Scientist: A lone asparagine sits among the leucines at the heart of this site on ubiquitin conjugation factor E4 B, and I have a 63-residue minibinder to cover it.

The target is: SSDRNSQELADRLAAMLNLNLQQLCGPKCKNLKVKKPEKYGFEPKKLVELLTDLYLHLDCPEFIACLANDERSYRKELYDTAVARMEKSTIKTSMDIEHFKDLARRVEECRIKLNKAEVDYGEIPDEFKDPLMDTLMRDPVLLPTSGTVMDRSIILRHLLNSSTDPFNRQELTEDMLKPETNLKKRIDNWIKE

The starting binder is: MSEKAIRIFFAFSDTFRQILQLLAEGPDSEAELGRYTRLYRRLKRLGRETEDQPRRDAIRAAQ

A model of the two together, with the target as the first chain:
């Protein structure tokens, strides 16, 4: 449960950072203005520096995946805009700018893999693979009609078209699906590696 | 990452959001500009804490 809570918090944090970046660097951003900028120390370049510093402090494979998984707020051009602004200023070192550029490349690489409709987790143990699609089961469920374990998203899509078990054609409905909670924990732990 | 570190990162992100919201509204009164100044000061403090928390965790683990 603590591992699941940490993943949810990481996902939320990634979404918050990307939304903040969208507000600062996005094409839809509003003009961020203070009427007396000198008096109150308004420095939009400093805000970019502070936000990108947080990205750098959180740089690890798990967080990179969370950033890429944020379909609502993640946009490659936001990271490109942030890089351009940092390169035009003197408030961040070239080493940190290159670090952020590398982070941005890794996020985009992860996004591209997600966009292929499947994620290559390397060598997926056979017991973690969905039997129809041969992809990682993110939410394994038991079909009591056939005894088959498969991914919930795949069986739900099948049930939209046919209220049958795809392996024996017996009647099957969504409420009959039994979560495989132990297997899901094992898969979730394996993904974190 | 510890639960304490996660809470600090959330506080930073939320403080950042509040600053952006305030700036988008166009702060004009002394009260609004004072709030901006306090939020910005808090943001800088939290930024330092996010950098320091991984170091503290590493030192603790080494002991």
């Amino acid at each position: 449960s603590s591992d699941r809570n940490s993943q949810e918090l990481a996902d939320r944090l990634a979404a918050m950072l990307n939304l903040n970046l969208q507000q600062l660097c996005g094409p839809k951003c509003k003009n961020l203005k203070v009427k007396k900028p000198e008096k109150y120390g308004f420095e939009p370049k400093k805000l970019v520096e502070l936000l990108t510093d947080l990205y750098l402090h959180l740089d690890c494979p798990e967080f990179i995946a969370c950033l890429a998984n944020d379909e609502r707020s993640y946009r490659k051009e936001l990271y490109d805009t942030a890089v351009a602004r940092m390169e035009k200023s003197t408030i961040k070192t070239s080493m940190d700018i290159e670090h952020f550029k590398d982070l941005a490349r890794r996020v985009e690489e992860c996004r591209i893999k997600l966009n292929k409709a499947e994620v290559d987790y390397g060598e997926i143990p056979d017991e973690f693979k969905d039997p129809l699609m041969d992809t990682l089961m993110r939410d394994p469920v038991l079909l009591p009609t056939s005894g088959t374990v498969m991914d919930r998203s795949i069986i739900l899509r099948h049930l939209l078209n046919s209220s049958t078990d795809p392996f024996n054609r017996q009647e099957l409905t969504e409420d009959m699906l039994k979560p495989e909670t132990n297997l899901k924990k094992r898969i979730d732990n394996w993904i974190k590696e | 990452m510890s639960e304490k570190a996660i809470r600090i990162f959330f506080a930073f992100s939320d403080t950042f959001r509040q600053i952006l919201q305030l700036l988008a509204e166009g702060p004009d009164s002394e009260a609004e500009l004072g709030r901006y100044t306090r939020l910005y000061r808090r943001l800088k403090r939290l930024g330092r804490e996010t950098e320091d928390q991984p170091r503290r965790d590493a030192i603790r683990a080494a002991q």

How do they meet?

Colleague: That asparagine, target N20, forms a backbone hydrogen bond with binder S13. Around it, the binder's first helix lays phenylalanines against mostly hydrophobic target helices, while its second reaches target F42, L50 and H57. These structures and all effects on binding are presumably reasonable guesses from computation, not measurements.

Scientist: Is it correct to say that the D14M candidate outperforms the starting binder?

Colleague: No, predicted performance is on par. Binder D14, in the first helix, only grazes target M16. Methionine rests against it more fully, but to no evident benefit, so the start remains the running best.

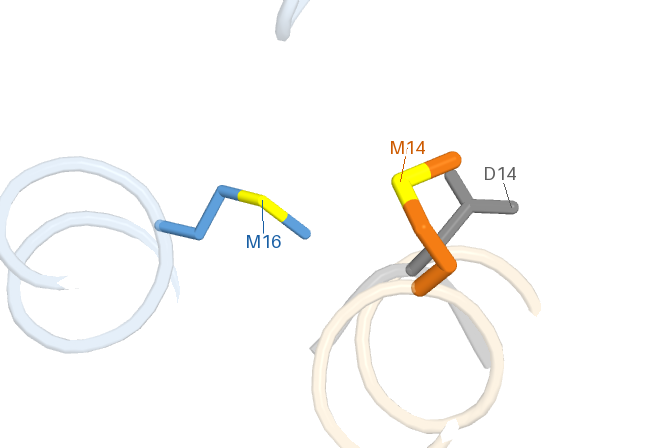
D14M beside target M16, with the old side chain gray, the new one orange and the target blue. Each close-up shows one of several predicted models, with close polar atoms joined by dashes; the text follows the consensus of the predictions, so the two can differ.

Scientist: Do Y40E and T50L together improve binding?

Colleague: No, they make predicted binding worse. In the second helix, binder Y40 lies against target K46 and L47, while binder T50 meets target L54 and hydrogen-bonds to H57. The candidate has no reliable bound structure, and this pair alone cannot tell us how much each mutation costs.

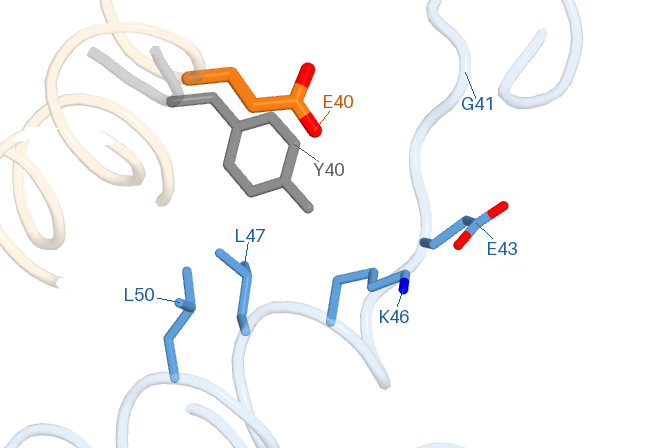
Y40E with target G41, E43, K46, L47 and L50.

Scientist: Explain what L20E does to binding.

Colleague: It is predicted to impair binding. Binder L20, in the first helix, sits against target N20, Q23 and L24. The glutamate cannot be placed with confidence, but partly burying a charge beside a leucine is probably costly.

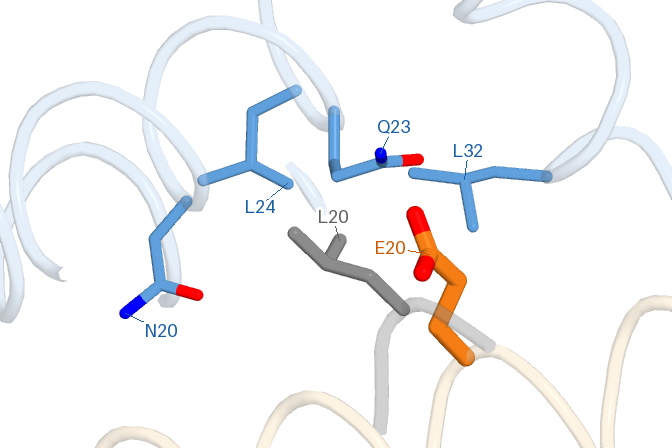
L20E with target N20, Q23, L24 and L32.

Scientist: So if I introduce T50L alone, does binding go down?

Colleague: Yes, predicted binding drops. Threonine offers a methyl group for target L54 and a hydroxyl for target H57. Leucine is larger and lacks that hydroxyl, either of which might matter, though its position is uncertain.

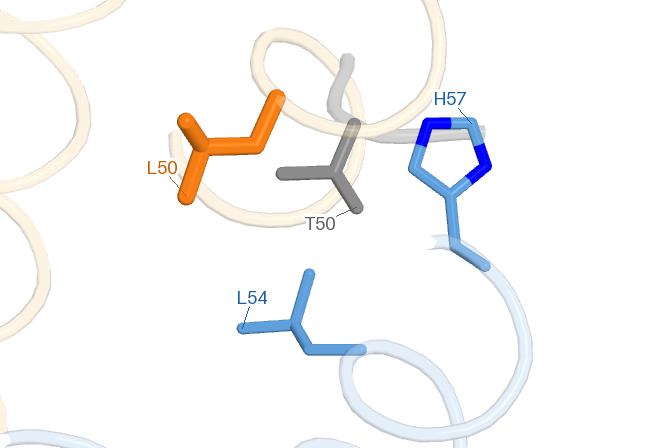
T50L with target L54 and H57.

Scientist: Is binding lost with Y36K?

Colleague: Yes, computed binding declines. Binder Y36, in the second helix, leans on target F42. No dependable arrangement emerges for the candidate, but a charged lysine is plausibly a poorer partner for this hydrophobic patch.

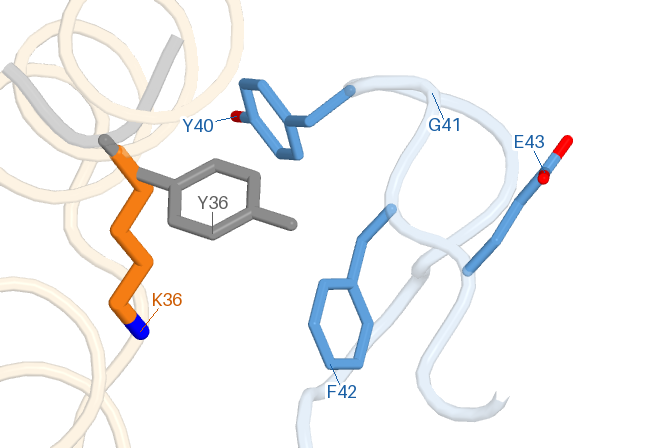
Y36K with target Y40, G41, F42 and E43.

Scientist: Briefly: P27W and binding?

Colleague: It is expected to impair it. Binder P27, in the loop between the helices, just brushes target K33, V34 and K35. Those faint contacts don't explain the loss, and the tryptophan's placement is unclear. Proline's rigidity may help shape the turn.

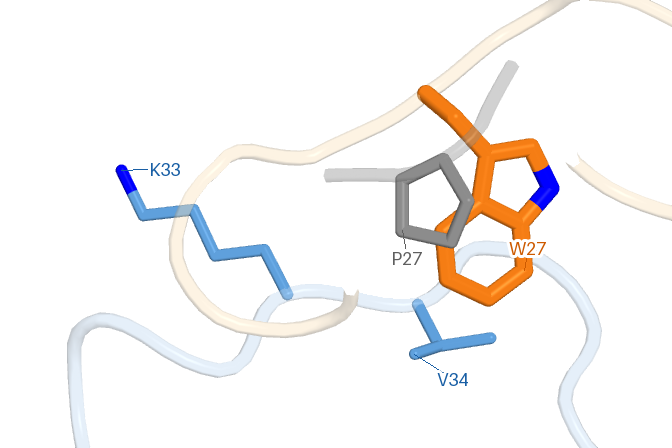
P27W with target K33 and V34.

Scientist: Is it correct to say that P27Y outperforms the running best?

Colleague: No, it is predicted to underperform, again without a trustworthy bound structure. Both aromatics fare worse at this loop position, which could reflect either the loss of proline or too much bulk.

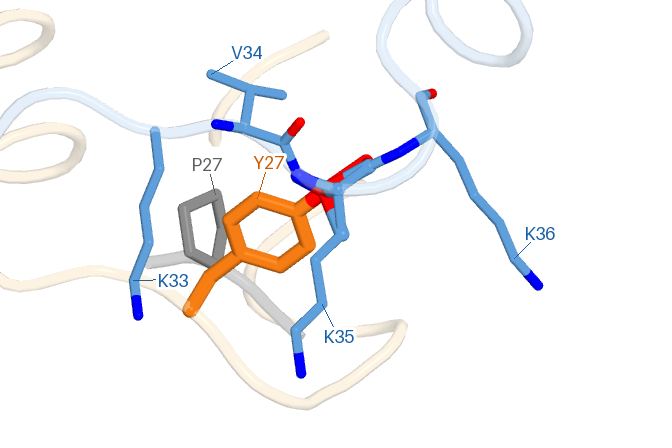
P27Y with target K33, V34, K35 and K36.

Scientist: Does F9A improve binding to the target?

Colleague: Yes, predicted binding improves greatly, and this becomes the running best. Binder F9, in the first helix, touches target L13, L54 and L58, and alanine keeps those same partners. Binder F12 also gains target L51 and binder L33 gains target K39, although binder L23 loses target L32. The ring is probably too large for this spot, whereas a methyl lets the helix settle.

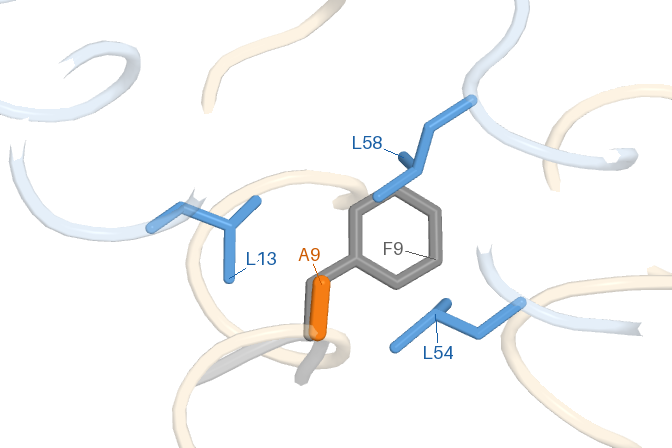
F9A with target L13, L54 and L58.

Scientist: With F9A carried forward, explain what A31D does.

Colleague: It leaves modelled binding about unchanged and isn't kept. Neither alanine nor aspartate at this second-helix position makes lasting contact with the target, which presumably explains why the charge is tolerated.

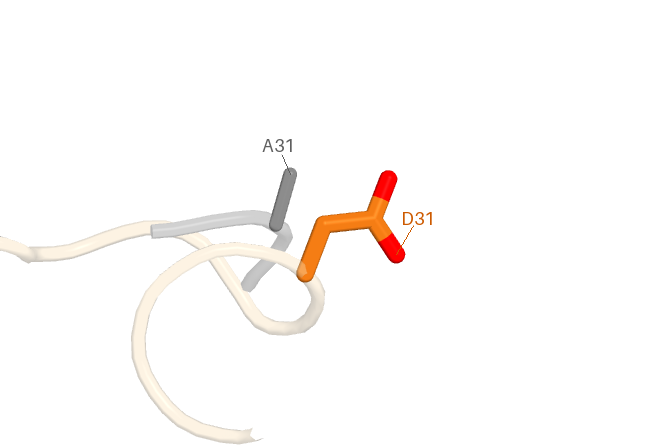
A31D, with no target residue near enough to be drawn.

Scientist: So if I introduce I19W, does binding go down?

Colleague: Yes, predicted binding drops sharply. Binder I19, in the first helix, skims target L47, while tryptophan presses on both L47 and F42. Its neighbors rearrange: binder A9 loses target L58, binder F16 trades target L47 for Q23, and binder S13 swaps its backbone hydrogen bond with target N20 for a different one. Binder I6 gains target L13, but the big ring seems to wedge the helix out of its seat.

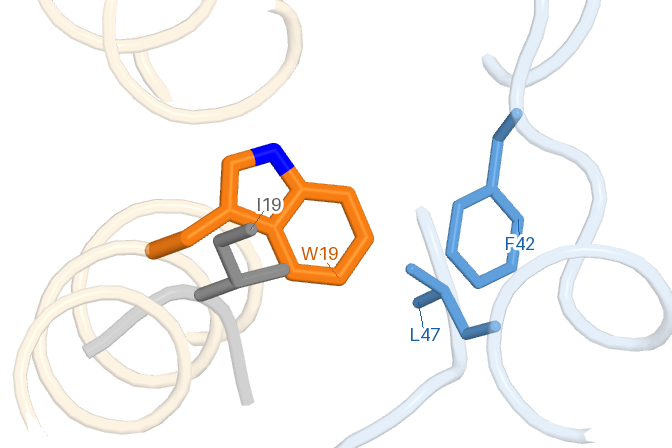
I19W with target F42 and L47.

Scientist: Is binding lost with I19L?

Colleague: No, it is predicted to be preserved. Leucine meets target L47 more fully, and binder Y40 picks up target L50. A side chain of equal size apparently fits without offering an advantage, so I19 stays.

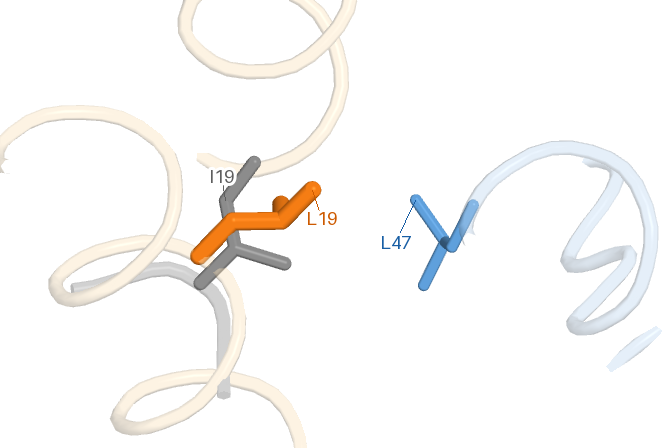
I19L with target L47.

Scientist: Briefly: F12Y with D14E, and binding?

Colleague: The pair impairs computed binding. In the first helix, binder F12 nestles among target L50, L51 and L54. Tyrosine hydrogen-bonds to the backbone of L50 but loses L51, while binder E14, like the aspartate, hardly reaches target M16. Among other shifts, binder L23 regains target L32 and binder T50 loses its bond to target H57. I suspect the hydroxyl suits those leucines poorly, but neither mutation is isolated.

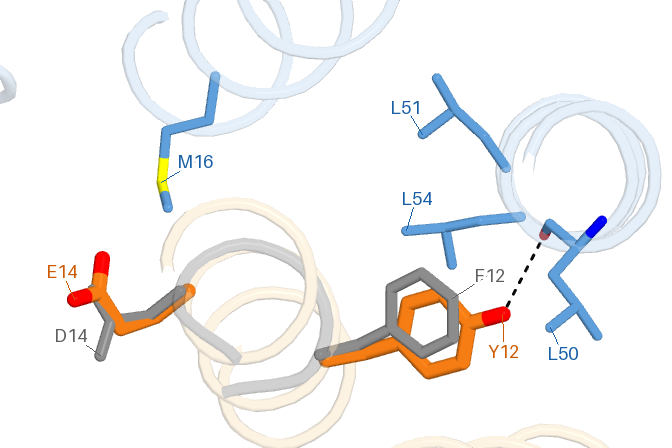
F12Y and D14E with target M16, L50, L51 and L54.

Scientist: Is it correct to say that L23D with L33F outperforms the running best?

Colleague: No, it is predicted to underperform by a wide margin. Binder L23, late in the first helix, touches target F42 and shares a backbone hydrogen bond with target K33. Aspartate loses both and puts a charge against target L32 and V34. In the second helix, binder F33 keeps the leucine's contact with target Y40 but not K39. Charge burial is a plausible cause, though either mutation could contribute.

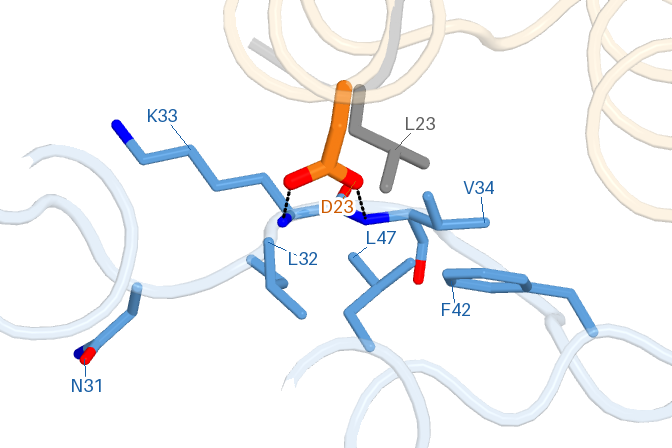
L23D with target L32, K33, V34 and F42 among its neighbors.

Scientist: Do Y36L and T37G together improve binding?

Colleague: Yes, modelled binding improves, and both join F9A in the running best. Before the change, binder Y36 rests on target Y40, whereas leucine reaches target V34 and F42. Binder T37 has no consistent partner, and glycine only grazes target Y40. Binder E30 gains a salt bridge to target K39 and a hydrogen bond to target Y40, and binder L23 recovers target L32, though binder L33 loses K39. Smaller side chains may let the second helix fit this target loop better, but the credit belongs to the pair.

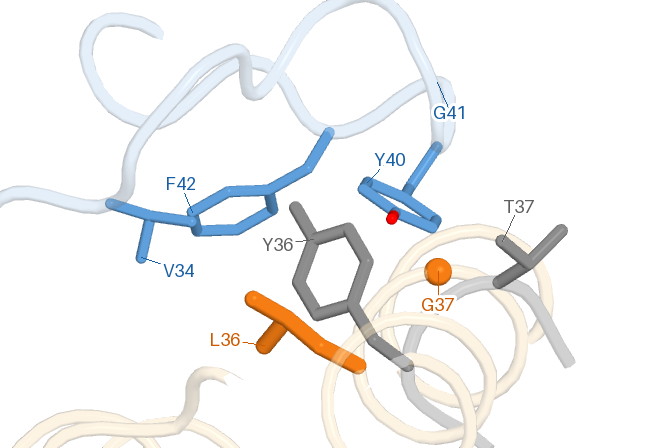
Y36L and T37G with target V34, Y40, G41 and F42.

Scientist: Explain what L20F does to binding.

Colleague: It leaves predicted binding essentially unchanged, so L20 stays. The leucine here touches target N20, while phenylalanine spreads across target Q23, L24, L32 and L47, and binder S13 adds a hydrogen bond to N20. There seems to be room for a ring, but broader contact brings no clear reward.

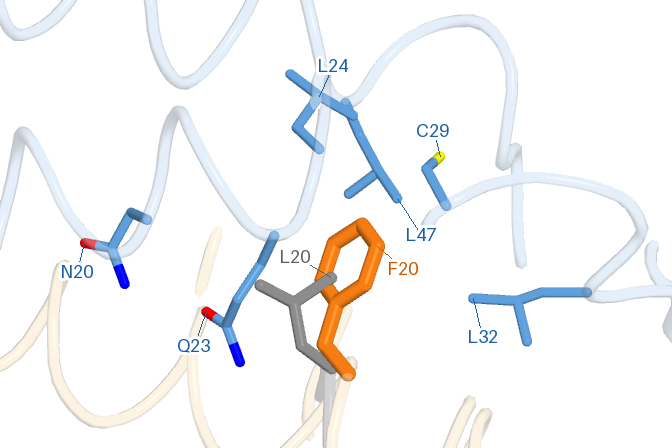
L20F with target N20, Q23, L24, C29, L32 and L47.

Scientist: So if I introduce P54V, does binding go down?

Colleague: No, predicted binding goes up, and the mutation is kept. Binder P54, in the second helix, has no stable target contact, and valine only brushes target H57 and L58. Binder E3 gains target L9 and binder K44 gains target L50, while binder T50 loses its hydrogen bond to H57. Proline lacks the amide hydrogen that helices rely on, so the benefit may come from a more regular helix.

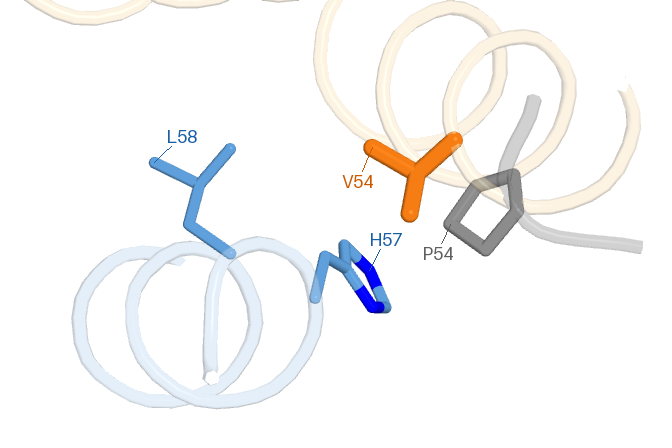
P54V with target H57 and L58.

Scientist: Which candidate is best overall?

Colleague: The one carrying F9A, Y36L, T37G and P54V, which has a confidently modelled interface and is predicted to bind far better than the start.

Its sequence is: MSEKAIRIAFAFSDTFRQILQLLAEGPDSEAELGRLGRLYRRLKRLGRETEDQVRRDAIRAAQ

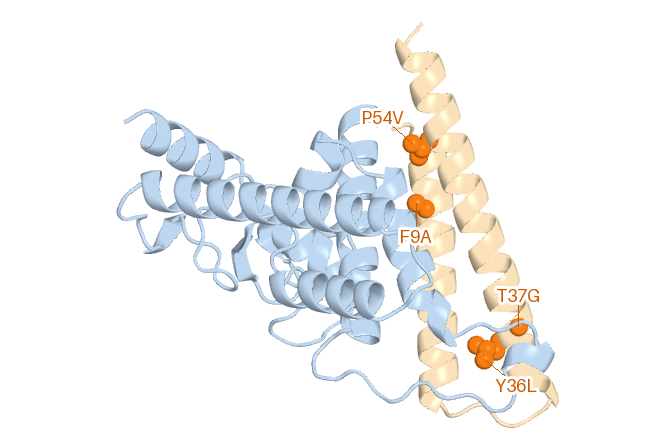
The final complex, with the target pale blue, the binder pale orange and the side chains that differ from the start as orange spheres.

Scientist: So what does this target want from a binder?

Colleague: The predictions favor a hydrophobic face with carefully sized side chains. On the binder's first helix, that means a small residue at 9 against target L13, L54 and L58, phenylalanines at 10, 12 and 16 over the neighboring hydrophobic surface, and S13 at target N20. Binder position 19 suits isoleucine or leucine, 20 takes leucine or phenylalanine, and 23 keeps leucine.

On the second helix, they favor L36 paired with G37 beside the target loop, threonine over leucine at 50, and valine over proline at 54. Binder Y40 covers target F42, L47 and L50, while binder E30 and K44 form salt bridges with target K39 and E43, respectively.

They disfavor large rings at binder positions 9 and 19, glutamate at 20, lysine at 36, and aromatics in place of the loop proline at 27, as well as F12Y with D14E and L23D with L33F. Across these candidates, how well the helices fit appears to matter more than how much any one side chain touches.